# Mutations in a nanobody against human cell adhesion molecule 3

The target, the Ig-like V-type domain of human cell adhesion molecule 3: NLSQDDSQPWTSDETVVAGGTVVLKCQVKDHEDSSLQWSNPAQQTLYFGEKRALRDNRIQLVTSTPHELSISISNVALADEGEYTCSIFTMPVRTAKSLVTV

The starting nanobody: DVQLVESGGGLVQPGGSLRLSCAASGRTSSIHAMGWFRQAPGKEREFIGAIIIFLDATYYAVSEKGRFTISRDNSKNTLYLQMNSLRPEDTAVYYCAASVNEYNNNLRESAEYWGQGTLVTVSS

The two are predicted to dock like this:
Amino acid sequence: NLSQDDSQPWTSDETVVAGGTVVLKCQVKDHEDSSLQWSNPAQQTLYFGEKRALRDNRIQLVTSTPHELSISISNVALADEGEYTCSIFTMPVRTAKSLVTV
Amino acid sequence: DVQLVESGGGLVQPGGSLRLSCAASGRTSSIHAMGWFRQAPGKEREFIGAIIIFLDATYYAVSEKGRFTISRDNSKNTLYLQMNSLRPEDTAVYYCAASVNEYNNNLRESAEYWGQGTLVTVSS
Repeated sequence: NLSQDDSQPWTSDETVVAGGTVVLKCQVKDHEDSSLQWSNPAQQTLYFGEKRALRDNRIQLVTSTPHELSISISNVALADEGEYTCSIFTMPVRTAKSLVTV
Repeated sequence: DVQLVESGGGLVQPGGSLRLSCAASGRTSSIHAMGWFRQAPGKEREFIGAIIIFLDATYYAVSEKGRFTISRDNSKNTLYLQMNSLRPEDTAVYYCAASVNEYNNNLRESAEYWGQGTLVTVSS
């Protein structure tokens, strides 16, 4: 792939203690008018842009702009750890992964 | 079991507009996403755009930005593709597709039901 892809999203791995809150932040420089999405390790969509998909009250929207999708997960448990995926729905879809360790 | 039937194709002059329809029937309540693809002669099928039904969220291939619009009827069983400023390069068979996979919003990966297609010819 081209290392100069401004449409490639980026995020960071996160470490959080059980019972705490983790924030998953995903950013993109050139969004190409495309939507950002966060999904959990089970590949369930959490948020598609500002729209909530999974009904889990611990998961809340922090920021939704064309360049950023950030969500929080409160009261984190061991079951929440794993690889979360930020996707931008460009063609082809581009992804970045955040490993959450509890 | 989902069936999709496209209509609205035909001959149109360059610069013209055309609206395609896709009627869904069968187990329509299971549909998670619907969208449009096209295939020109001698080319691979290409994605145009999709809607994620329960979110009412649309997304499009970058190459079609601004000319094509996806919408659906309030009844929620009919998907539309509005095509404007048509060019001869838009000549293709247009396909409606659907997915019942609630875990994958990317229709290009998840599409499993397809219509027979409707031919659009853009020619002077």

Residues are numbered sequentially along each chain, not by an antibody scheme. All structures and outcomes here were predicted rather than measured, and real binding may differ.

The site comprised two strand residues of the target, Gln37 and Phe48, and nearby loops. In the binder's CDR2, Ile52, Phe54, Leu55 and Ala57 covered target Phe48 and Ala53, Leu55 and Asp56 made backbone hydrogen bonds to target Lys51, and Tyr59 lay against target Phe89. In CDR3, Asn105 hydrogen-bonded to target Gln37 and Thr45, while Tyr103, Asn106 and Arg108 met target Gln44, Val93 and Met91, respectively. From the framework, Phe47 touched target Met91 and Lys65 formed a salt bridge with target Asp33.

Each step mutated the template, meaning the best design up to that point.

1. I52F, Y103S and N105H together were disfavored by the calculation. In the template, Ile52 rested on target Phe48, Tyr103 on Gln44, and Asn105 on Phe89 while making its two hydrogen bonds. The variant could not be placed reliably, so its contacts were unknown. Larger rings at 52 and 105 may have crowded the interface, but no mutation was isolated.

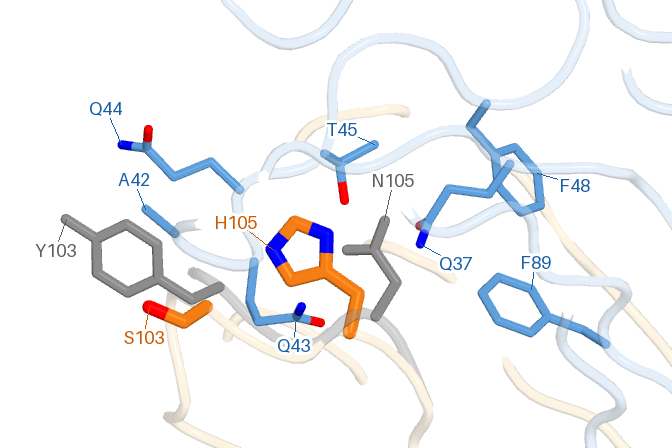
N105H and Y103S near target Gln37, Gln44, Thr45 and Phe89, with old side chains in gray, new ones in orange and target residues in blue. Throughout, dashed lines are the polar contacts of just the one model drawn; the description keeps to bonds found in a majority of the models.

2. With F54I alone, predicted binding was weaker. Binder Phe54 had leaned on target Ala53, and the isoleucine variant had no dependable pose. Both side chains are hydrophobic, so that property alone seemed insufficient here.

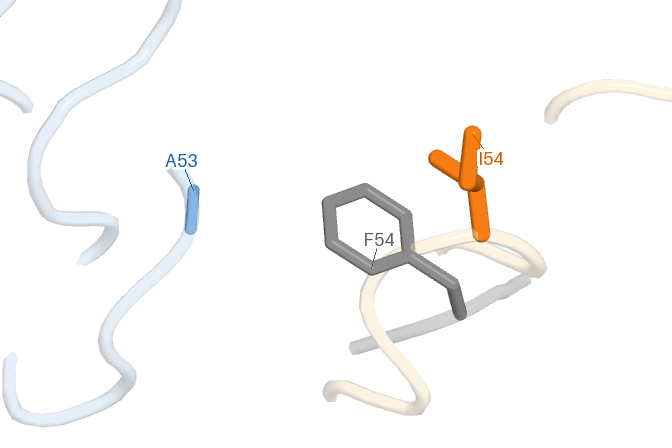
F54I beside target Ala53.

3. The calculation also disfavored Y103G, N105D and N106D, leaving the starting design as the template. These binder residues had touched target Gln44, Phe89 and Val93, and the variant's placement was uncertain. Aspartate lacks the amide donor of asparagine, so the bonds from position 105 to target Gln37 and Thr45 may have suffered. Adjacent negative charges or the missing ring could also have contributed.

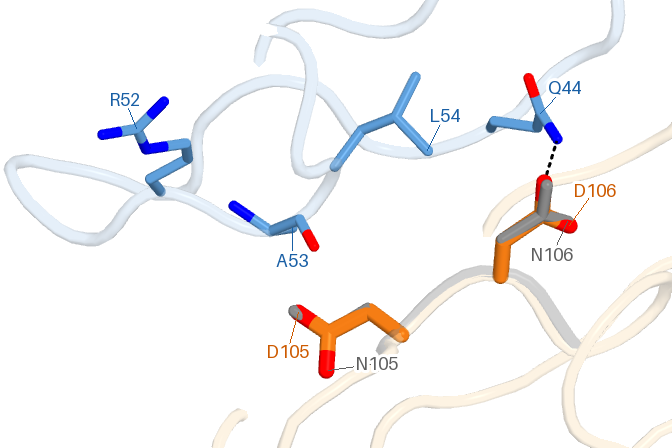
N105D and N106D, with the old binder laid onto the new pose, near target Gln44, Arg52, Ala53 and Leu54.

4. L55I with N106D made predicted binding far stronger, and both entered the template. Binder Ile55 kept leucine's contacts with target Phe48 and Ala53 but lost the backbone hydrogen bond to Lys51. Binder Asp106 sat against target Val93, as asparagine had. These contacts did not explain so large a gain, and neither mutation could be credited separately.

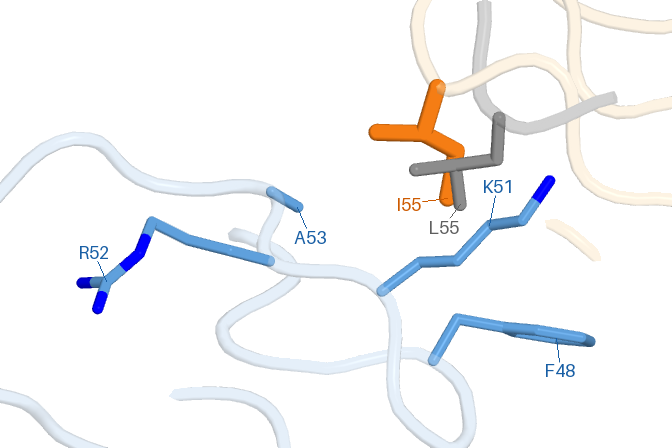
L55I among target Phe48, Lys51, Arg52 and Ala53.

5. F54S was favored by the calculation and carried forward. The binder gave up the ring's contact with target Ala53, and serine made no lasting contact in its place. The ring was therefore dispensable in this template. A small polar residue may have suited the edge of the interface better than a bulky hydrophobic one.

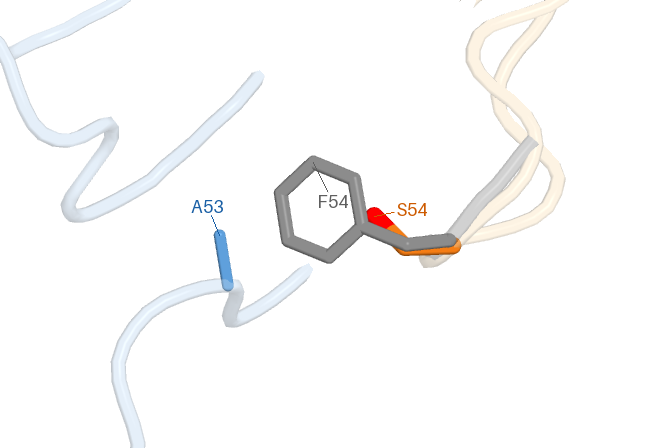
F54S beside target Ala53.

6. After I55R and Y103H, predicted binding was far weaker. In the template, Ile55 covered target Phe48 and Ala53, and Tyr103 now lay against target Gln43. No trustworthy pose emerged for the variant. A long, charged arginine was plausibly a poor match for the nonpolar patch, although histidine may have shared the blame.

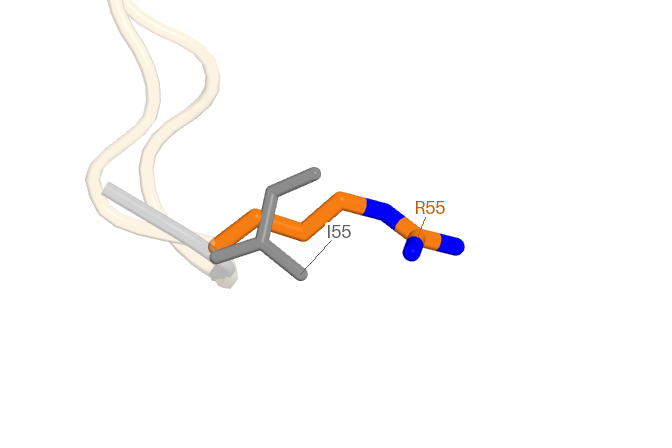
I55R, with the old binder laid onto the new pose and no target residue close enough to draw.

7. The pair S54D and Y103G was disfavored by the calculation. Binder position 54 made no steady contact as either serine or aspartate, while Gly103 only grazed target Gln43, where tyrosine had packed. Lost packing and a more flexible CDR3 offered one explanation, but the added charge could not be excluded.

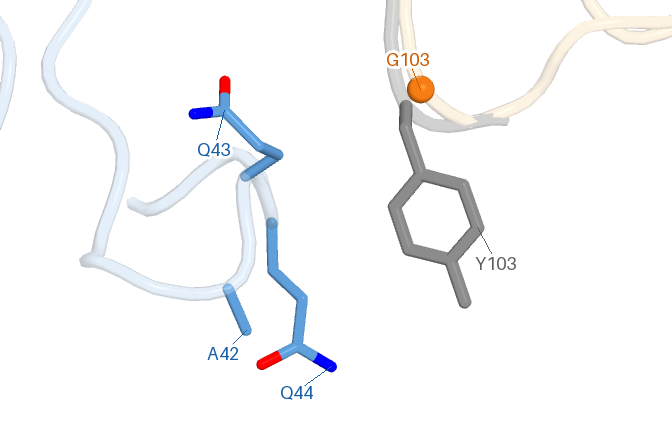
Y103G near target Ala42, Gln43 and Gln44.

8. I53W left predicted binding about the same and was not kept. Neither side chain engaged the target consistently. Elsewhere, binder Ile55 traded its contact with target Phe48 for one with Lys51, and binder Lys65 gained a hydrogen bond to the backbone of target Glu32. These shifts brought no clear net benefit.

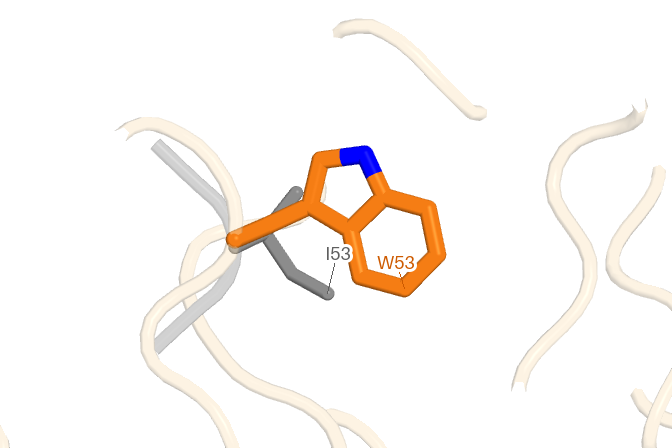
I53W, with no target residue close enough to draw.

9. The calculation strongly disfavored D56A, N105S and R108L. All three template residues had made hydrogen bonds: Asp56 a backbone bond to target Lys51, Asn105 to target Gln37 and Thr45, and Arg108 to the backbone of target Thr90. The variant had no reliable pose. Serine may have been too short to replace asparagine, and a leucine side chain cannot hydrogen-bond, but the individual costs were unknown.

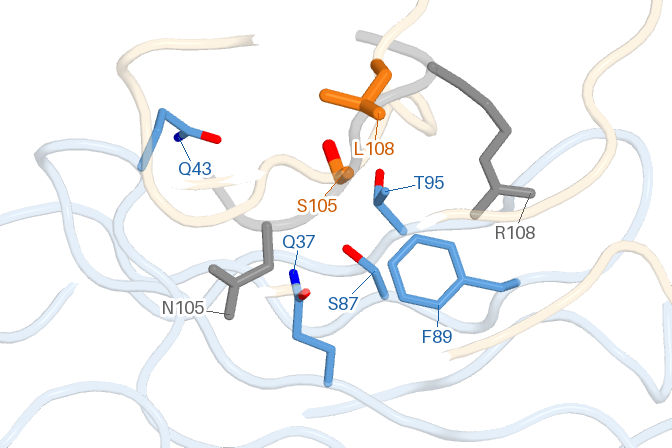
N105S and R108L, with the old binder laid onto the new pose, near target Gln37, Gln43, Ser87, Phe89 and Thr95.

10. Combining I55M, A57Y and D106L gave much weaker predicted binding. Binder Ala57 had fitted against target Phe48 and Lys51, with Ile55 on target Phe48 and Ala53 and Asp106 on Val93. The new contacts could not be established. Tyrosine may have been too large for alanine's space, though either accompanying mutation could also have mattered.

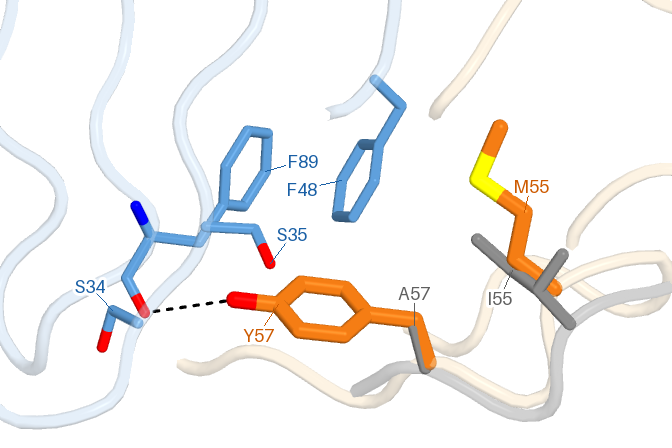
A57Y and I55M, with the old binder laid onto the new pose, near target Ser34, Ser35, Phe48 and Phe89.

11. S99N and E102P weakened predicted binding. Neither CDR3 position held a steady target contact before or after. Binder Ile55 gained a backbone hydrogen bond to target Lys51 and Tyr103 gained packing with target Gln44, so the contacts did not account for the result. Proline restricts the backbone and may have strained the loop.

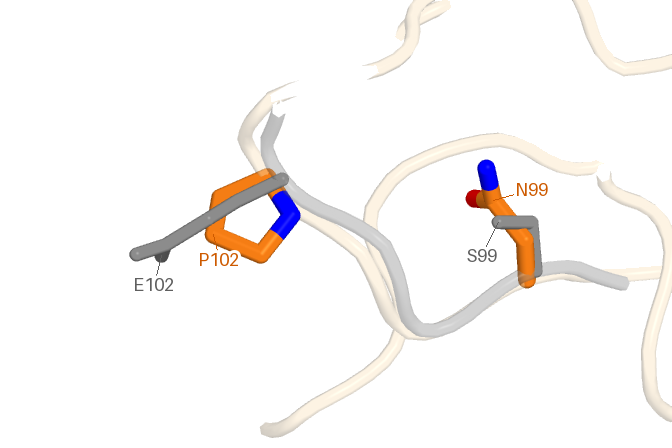
S99N and E102P, with no target residue close enough to draw.

12. On its own, Y59L was strongly disfavored by the calculation. In the template, Tyr59 touched both Phe48 and Phe89 of the target, whereas the leucine variant could not be positioned with confidence. This suggested that spanning the two phenylalanines required a broad aromatic side chain, whose reach and flat face leucine lacked.

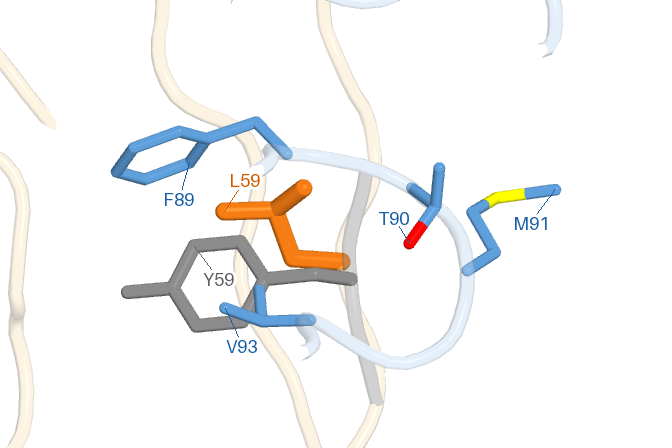
Y59L, with the old binder laid onto the new pose, near target Phe89, Thr90, Met91 and Val93.

13. With D56Q, D106V and R108S, predicted binding was again far weaker. Binder Asp56 had bonded to target Lys51, Asp106 had touched Val93, and Arg108 had reached target Thr90 and Met91. The variant's pose was uncertain. As in step 9, losing arginine's reach was a plausible cause, but Asp56 was also replaced both times.

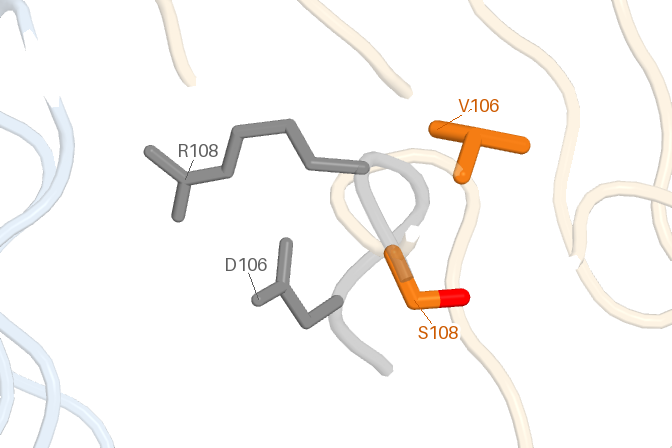
R108S and D106V, with the old binder laid onto the new pose and no target residue close enough to draw.

14. S30G, A33I and I53W were favored by the calculation and joined the template. None of these binder positions contacted the target steadily before or after, and Ile55 lost its contact with target Phe48, so the contacts left the gain unexplained. Because I53W alone had been neutral, the CDR1 mutations probably contributed, perhaps by shaping the loops together with the tryptophan.

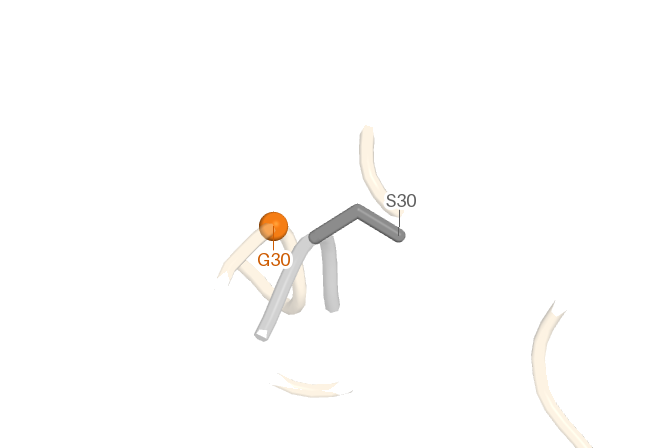
S30G, with no target residue close enough to draw.

The best design came from step 14 and carried S30G, A33I, I53W, F54S, L55I and N106D. Its predicted binding was far stronger than that of the starting nanobody, and its interface was modelled with confidence.

Its sequence: DVQLVESGGGLVQPGGSLRLSCAASGRTSGIHIMGWFRQAPGKEREFIGAIIWSIDATYYAVSEKGRFTISRDNSKNTLYLQMNSLRPEDTAVYYCAASVNEYNNDLRESAEYWGQGTLVTVSS

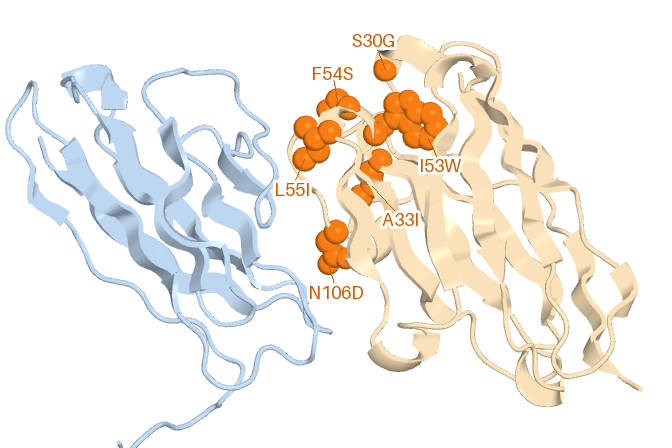
The final complex, with the target in pale blue, the binder in pale orange and side chains that differ from the start as orange spheres.

For this target, the predictions favored a compact nonpolar CDR2 surface, with binder Ile52 on target Phe48, Ile55 on Ala53 and a small Ala57 against Lys51, beside the backbone hydrogen bond from Asp56. The clearest single preference was for tyrosine over leucine at binder position 59, spanning target Phe48 and Phe89. At position 54, a small polar serine was preferred to phenylalanine.

In CDR3, the favored designs kept the Tyr103 ring on target Gln43, the Asn105 amide at Gln37 and Thr45, and Asp106 on Val93. The long Arg108 bonded to the backbone of target Thr90 and shared Met91 with framework Phe47. The predictions argued against isoleucine at binder position 54 and leucine at 59. Less certainly, because these mutations came in groups, they also argued against charge at 55, more bulk at 52 or 57, a smaller residue at 103, proline at 102, and replacing Asp56, Asn105 or Arg108.